Target, the DoxX protein from Actinomycetes: MKLRNLPTRLATGAFILHSGLEKWRGDEATAQALHGMASGTFPVLKGLRPTEFLRTLSVGEIALGAALLSPTVSTGVAGAALTGFSGSLLATYLRTPGLTKPGSVWPTPDGLGISKDVWMLGIGLGLLADALTRSAAEKLPTRS

Starting design, a 64-residue minibinder: PPELDQEEGNTRAAYEAILAFFGFVLGVAIVANPDASDELKRRAAISGTENLRLFVELNDRAAQ

The predicted pose of the binder on its target:
Amino acid sequence: MKLRNLPTRLATGAFILHSGLEKWRGDEATAQALHGMASGTFPVLKGLRPTEFLRTLSVGEIALGAALLSPTVSTGVAGAALTGFSGSLLATYLRTPGLTKPGSVWPTPDGLGISKDVWMLGIGLGLLADALTRSAAEKLPTRS
Amino acid sequence: PPELDQEEGNTRAAYEAILAFFGFVLGVAIVANPDASDELKRRAAISGTENLRLFVELNDRAAQ
């Protein structure tokens, strides 16, 4: 893990890990709300019961948070995982009624919580870009 | 009964879609890996694209 990525990986990793741990103990109301939003965006998820979905999401967030915090996980792997996770949440945000103001992408009060995924997606893409840029720089003969 | 078989099939499709999405993400991670060989990156791009197609297909089927 490079020092320049430490602040972003620690902040996103800690937040996502905590979020996953909270979801593991989430109640039926939380499961129904999150499952409803996700399955409205990705209809195939209707095949899971709400509690099955919540547990799967919890495991996914714990794994992602742990990967972001782990120095043995490359920045490129962590960035790809965060980009994929945050991209799916952005899709859910944009397609769930009531989270965006009419005719816009900007959040209503109900959408503020999930709208953080714009930040997380940007961070994931930044980690990927950093990994690709460092690989190119390390192969150039100017490094000595 | 057919209804029970369909519910089991719907649950299987949901897990298949989740795994397909992870396969797509893994493909991206391998393509972005500077230490991966060009051949491994090519295979990962093909496999990742196939996983993304499966994810979309499973969602399209579920939306019908």
């Amino acid at each position: 893990m490079k020092l320049r990525n430490l602040p972003t990986r620690l902040a996103t990793g800690a937040f996502i890990l905590h979020s996953g741990l909270e979801k593991w103990r989430g109640d039926e109301a939380t499961a129904q709300a999150l499952h409803g939003m996700a399955s409205g965006t990705f209809p195939v998820l209707k095949g899971l019961r709400p509690t099955e979905f919540l547990r799967t999401l919890s495991v996914g967030e714990i794994a992602l948070g742990a990967a972001l915090l782990s120095p043995t996980v490359s920045t490129g792997v962590a960035g790809a995982a965060l980009t994929g996770f945050s991209g799916s949440l952005l899709a859910t945000y944009l397609r769930t009624p009531g989270l965006t103001k009419p005719g816009s992408v900007w959040p209503t009060p109900d959408g503020l919580g999930i709208s953080k995924d714009v930040w997380m997606l940007g961070i994931g893409l930044g980690l990927l870009a950093d990994a690709l840029t460092r690989s190119a720089a390390e192969k150039l003969p100017t490094r000595s | 009964p057919p209804e029970l078989d369909q519910e089991e099939g719907n649950t299987r499709a949901a897990y298949e879609a989740i795994l397909a999405f992870f396969g797509f993400v893994l493909g991206v991670a391998i393509v972005a890996n500077p230490d991966a060989s060009d051949e491994l990156k090519r295979r990962a791009a093909i496999s990742g694209t196939e996983n993304l197609r499966l994810f979309v297909e499973l969602n399209d089927r579920a939306a019908q």

All structures and binding outcomes were predicted by computation, and none was measured experimentally.

## Variant 1: A17K

A17, in the binder's first helix, lay against target V44 and was mutated to lysine. The variant scored far below the starting design, which remained the running best. No reliable binding pose emerged. A long, charged side chain was probably hard to accommodate where a methyl group had met a hydrophobic valine.

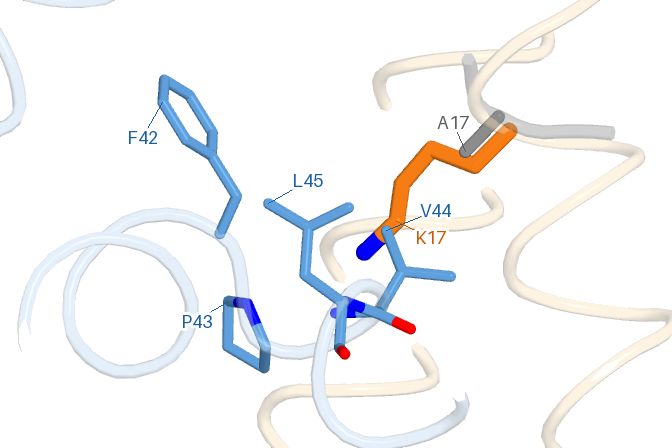
A17K overlaid on the earlier design's pose, with the old side chain in gray, the new one in orange and target F42, P43, V44 and L45 in blue. In every panel, a dashed line is a polar contact in that particular model; the description keeps to bonds found in a majority of the models.

## Variant 2: L58I and A63M

Both mutations fell in the binder's second helix, where L58 grazed target V44 and A63 rested on target P43. Predicted binding was much weaker than for the running best. The binder could not be placed with confidence. Branching close to the backbone at position 58 or extra length at 63 may have disturbed the fit, but the effects were not separated.

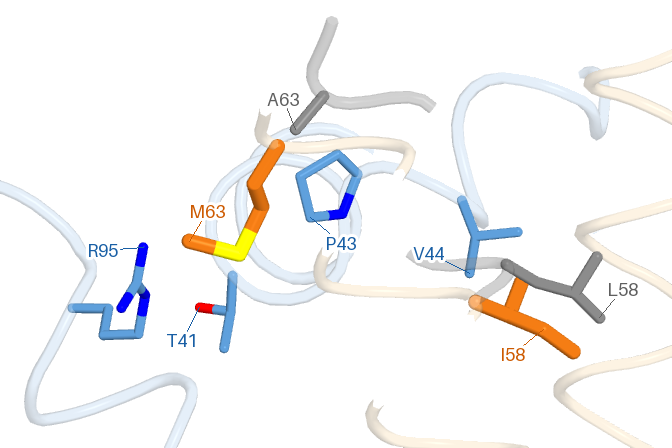
A63M and L58I with target T41, P43, V44 and R95.

## Variant 3: A14Y and P34W

Aromatic residues replaced binder A14, which contacted target G47 and L48 from the first helix, and the loop residue P34, which contacted target S135. The calculation strongly disfavored the pair relative to the running best and gave no dependable pose. Either ring could have been too large for its site, and losing proline may also have loosened the loop.

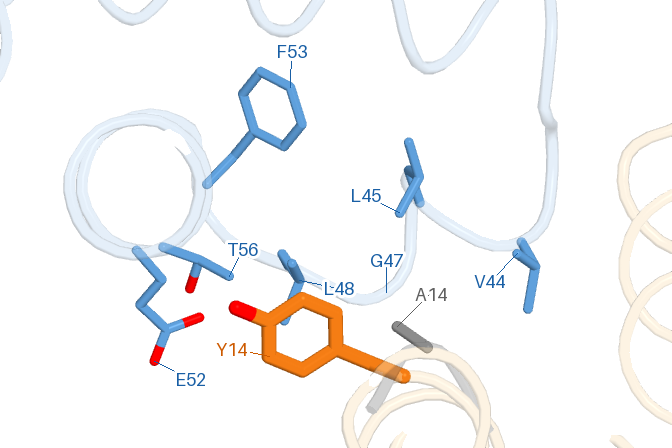
A14Y overlaid on the earlier design's pose, with target V44, L45, G47, L48, E52, F53 and T56.

## Variant 4: E3S and F22A

Binder E3, in the N-terminal loop, became serine, and F22, in the first helix, became alanine. Neither had made a consistent contact with the target. This variant was a better predicted binder and became the running best, with both mutations carried forward. The new residues also lacked stable target contacts, so the contacts did not explain the gain, and neither mutation could be credited alone.

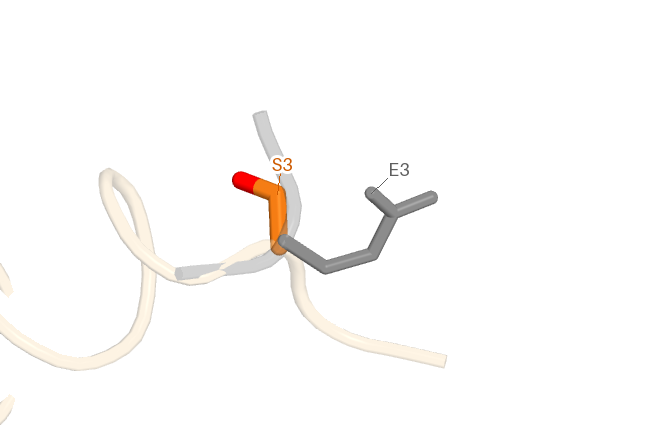
E3S, with no target residue near enough to be drawn.

## Variant 5: V25I and F55Q

V25 in the binder's first helix, seated on target A80 and A81, became isoleucine. F55 in the second helix, against target F42, became glutamine. The result scored far below the running best, and its pose was uncertain. Glutamine removed an aromatic partner for F42, while isoleucine may have crowded the target's alanines. Either could have accounted for the loss.

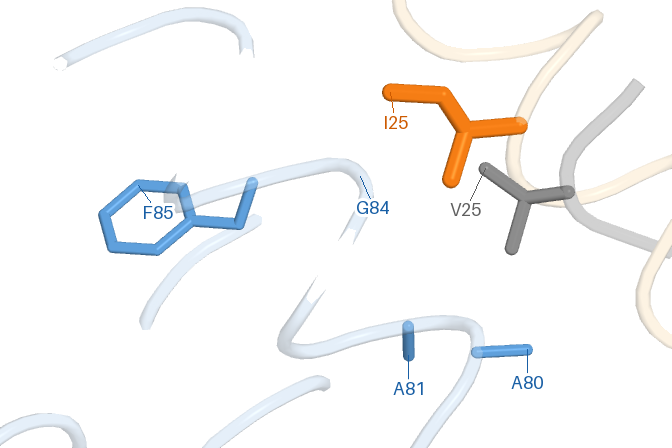
V25I overlaid on the earlier design's pose, with target A80, A81, G84 and F85.

## Variant 6: Y15N

Asparagine replaced binder Y15, a first-helix residue that leaned on target L48. Predicted binding was weaker, and the running best kept its tyrosine. N15 made only marginal contact with L48, suggesting that a short polar side chain could not cover the leucine as the aromatic ring had.

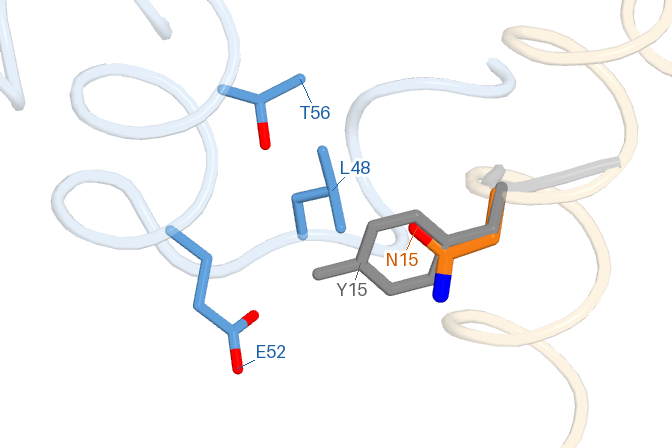
Y15N with target L48, E52 and T56.

## Variant 7: N10Q and F21T

In the binder's first helix, N10 had brushed target V44 and G47, and F21 had lain over target G84. Changing them to glutamine and threonine produced a much poorer predicted binder than the running best, with no trustworthy placement. Glycine leaves the helix backbone exposed for a flat ring to cover, and threonine was plausibly too short to do this. A contribution from N10Q could not be excluded.

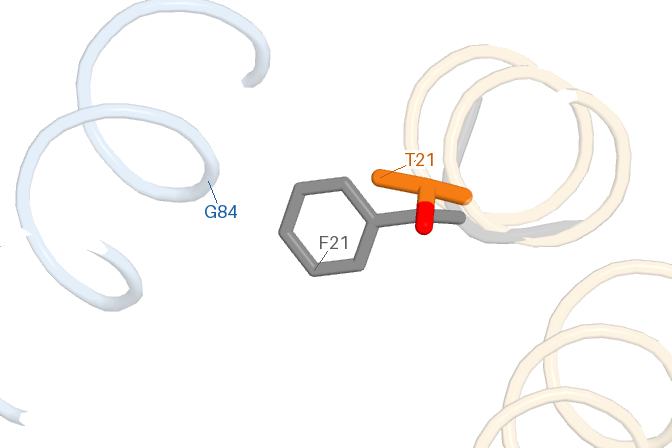
F21T with target G84.

## Variant 8: N59I

Binder N59, in the second helix, contacted target F42, P43 and V44 and formed a hydrogen bond to the V44 backbone. With isoleucine in its place, the design fell far below the running best. No pose was reliably predicted. An isoleucine side chain cannot form that hydrogen bond, which probably helped position the helix amid otherwise nonpolar contacts.

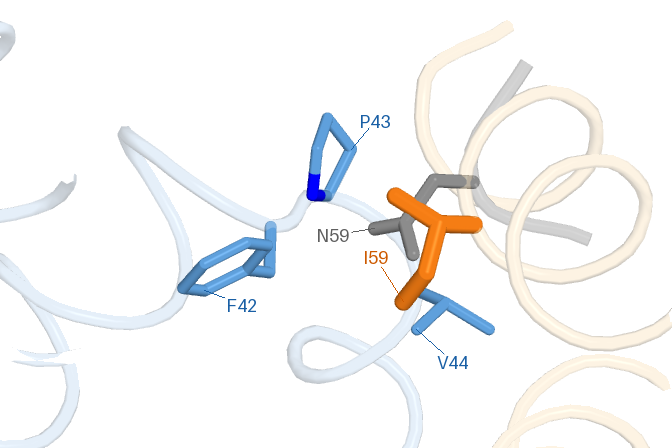
N59I overlaid on the earlier design's pose, with target F42, P43 and V44.

## Variant 9: A29G

A29, late in the binder's first helix, sat against target V77 and was reduced to glycine. The calculation favored this variant, and A29G joined E3S and F22A in the running best. G29 lightly touched target G76, V77 and A80, while binder N59 lost its contact with target P43. Glycine usually costs helix stability, but removing the methyl group may have let the binder and target helices settle together more comfortably.

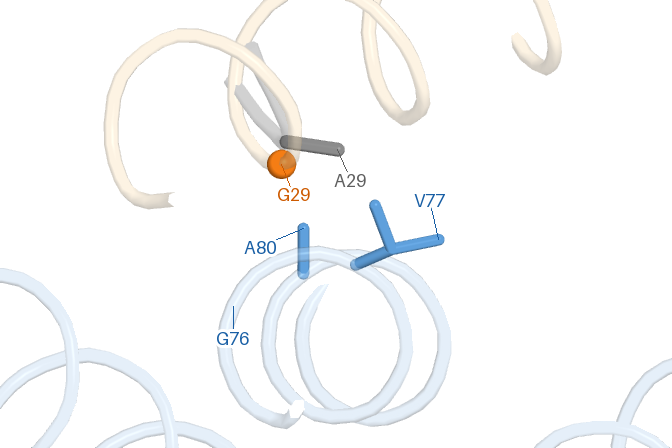
A29G with target G76, V77 and A80.

## Variant 10: A14Q

Binder A14, the first-helix residue facing target G47 and L48, was mutated on its own to glutamine. Predicted binding was far weaker than for the running best, and the binding geometry was unresolved. Together with the variant containing A14Y, this suggested that the helix approached the target too closely here to admit a large side chain, whether aromatic or polar.

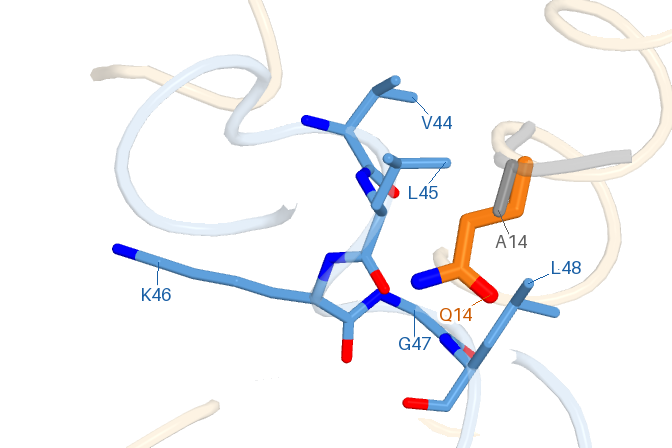
A14Q overlaid on the earlier design's pose, with target V44, L45, K46, G47 and L48.

## Variant 11: K41W

In the running best, K41 of the binder's second helix formed a hydrogen bond to target S135 and lay near the like charge of target K139. Its replacement by tryptophan was heavily disfavored by the calculation, which found no convincing pose. Any relief of charge repulsion was apparently outweighed by losing the lysine's hydrogen bond or by introducing a bulky, rigid ring.

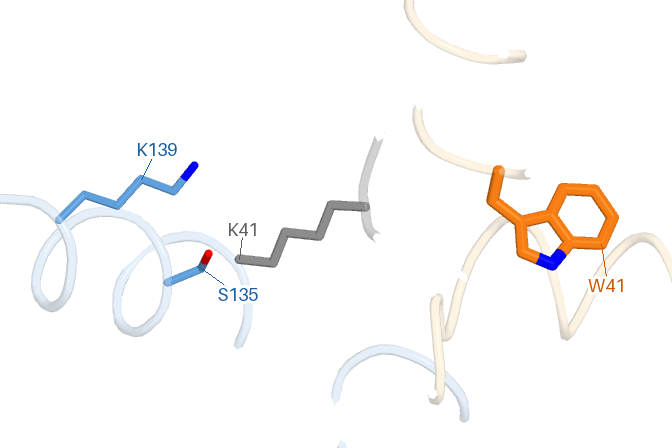
K41W overlaid on the earlier design's pose, with target S135 and K139.

## Variant 12: A13L and A62V

Leucine replaced binder A13, which just reached target V44 from the first helix. Valine replaced A62, which rested on target P43 and V44 from the second. The variant was a far poorer predicted binder than the running best. L13 still only skimmed V44, and V62 retained P43 and V44, so the contacts offered no clear explanation. Crowding by either larger side chain was possible.

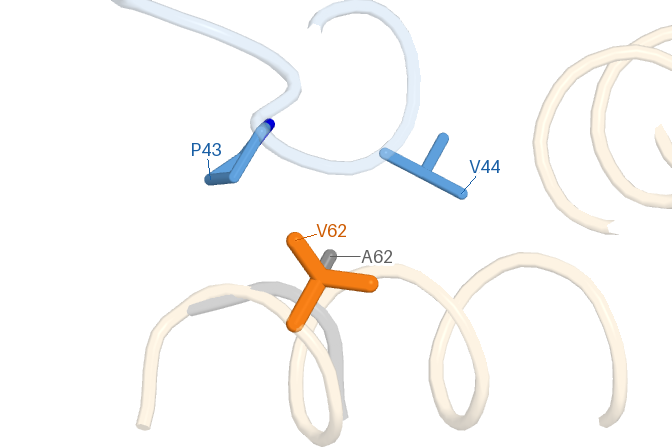
A62V with target P43 and V44.

## Variant 13: G9R and N33D

G9, in the binder's first helix and without a persistent target contact, became arginine. The binder loop residue N33, in slight contact with target S74, became aspartate. Predicted binding was stronger, and both mutations entered the running best. R9 made no lasting target contact, while D33 grazed target S74 and S135. Arginine may have stabilized the helix relative to glycine, or aspartate may have suited the positively charged stretch around target S135. The variant did not distinguish these possibilities.

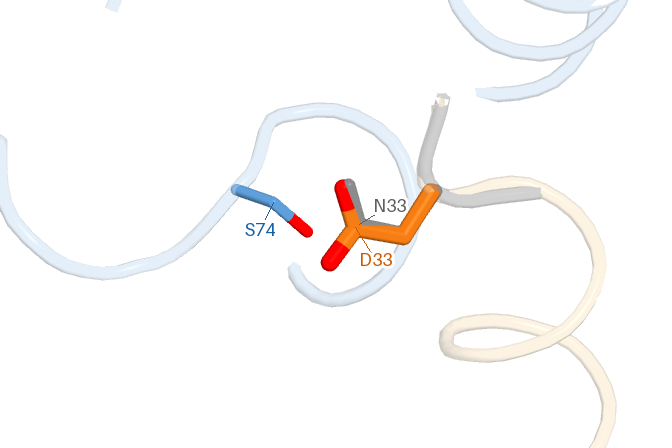
N33D with target S74.

## Variant 14: G29Q and A62V

Binder G29, lightly touching target G76, V77 and A80 from the first helix, became glutamine. A62, against target P43 and V44 from the second, again became valine. This combination scored far below the running best and yielded no credible pose. Glutamine might have obstructed the close approach that glycine allowed. However, A62V had already appeared in a strongly disfavored variant and could also have been responsible.

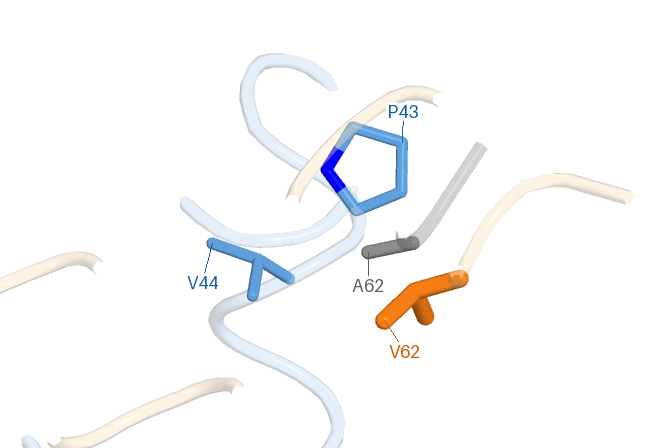
A62V with target P43 and V44.

## Variant 15: A32K and D33L

Lysine replaced A32, which met target L132 at the end of the binder's first helix. Leucine replaced the adjacent loop residue D33, which had faint contacts with target S74 and S135. The calculation favored the running best by a wide margin. K32 still met L132 and L33 lay against target V77, but binder V28 lost contact with target L128, and binder K41 lost its hydrogen bond to S135. One or both mutations probably shifted this end of the binder, at a cost that the new hydrophobic contact did not repay.

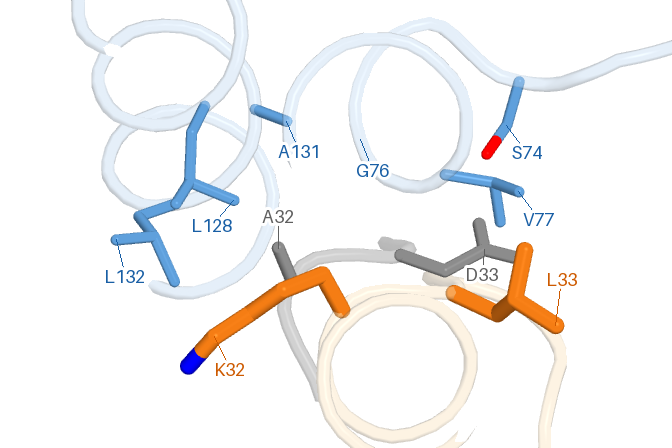
A32K and D33L with target S74, G76, V77, L128, A131 and L132.

## Variant 16: N10Q and A62L

Binder N10, at the edge of target V44 and G47, was lengthened to glutamine in the first helix. A62, seated on target P43 and V44, became leucine in the second. Predicted binding was much weaker than for the running best. Q10 kept only a slight contact with G47, and although L62 retained P43 and V44, neighboring binder A63 lost P43. Leucine may have lifted the helix end away from the target. Every variant that enlarged A62 fared poorly, but so did both containing N10Q, and neither position was changed alone.

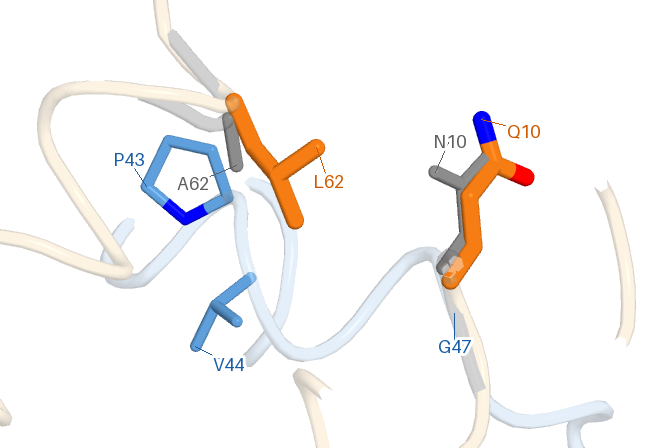
A62L and N10Q with target P43, V44 and G47.

## Final design and predicted preferences

The overall best was variant 13, carrying E3S, G9R, F22A, A29G and N33D. It scored far above the starting design, and its interface was predicted with confidence.

Final sequence: PPSLDQEERNTRAAYEAILAFAGFVLGVGIVADPDASDELKRRAAISGTENLRLFVELNDRAAQ

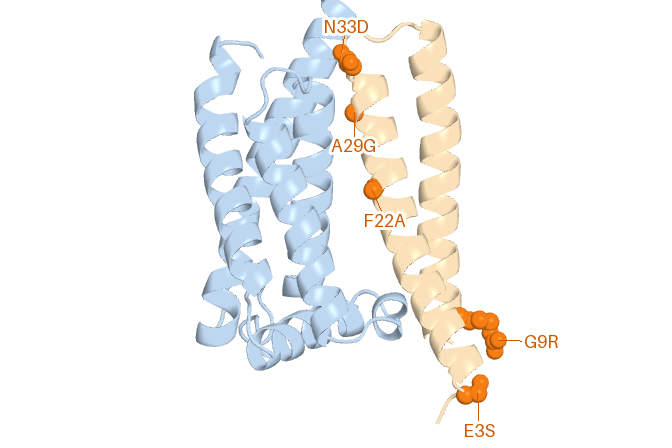
The final complex, with the target in pale blue, the binder in pale orange and the side chains that differ from the start as orange spheres.

Relative to the start, binder I18 additionally reached target T56, binder P34 reached target R134, and binder D38 formed a salt bridge with target K139. None of these binder residues had been mutated, and the new contacts could not be assigned to a particular mutation.

The predictions favored a largely nonpolar binder face, with small side chains where it approached the target closely. These included A14 against target G47 and L48, A17 against target V44, and G29 beside target V77. Paired mutations gave less direct support for keeping A62 and A63 near target P43, and A32 against target L132. Larger binder side chains carried the other nonpolar contacts: Y15 on target L48, I18 on L45, F21 over G84, V25 and V28 around A80, and F55 on F42. Of these, only Y15 was tested alone, and I18 and V28 were never varied.

Among the binder's polar contacts, the calculation favored retaining N59 and K41, which formed hydrogen bonds to the target's V44 backbone and to S135, respectively. The hydrogen bond from binder T11 to the target's G47 backbone was present but untested. The changes to avoid, according to the predictions, were adding bulk or positive charge at the small contact positions, replacing interface aromatics with smaller polar residues, and exchanging hydrogen-bonding side chains for hydrophobic ones.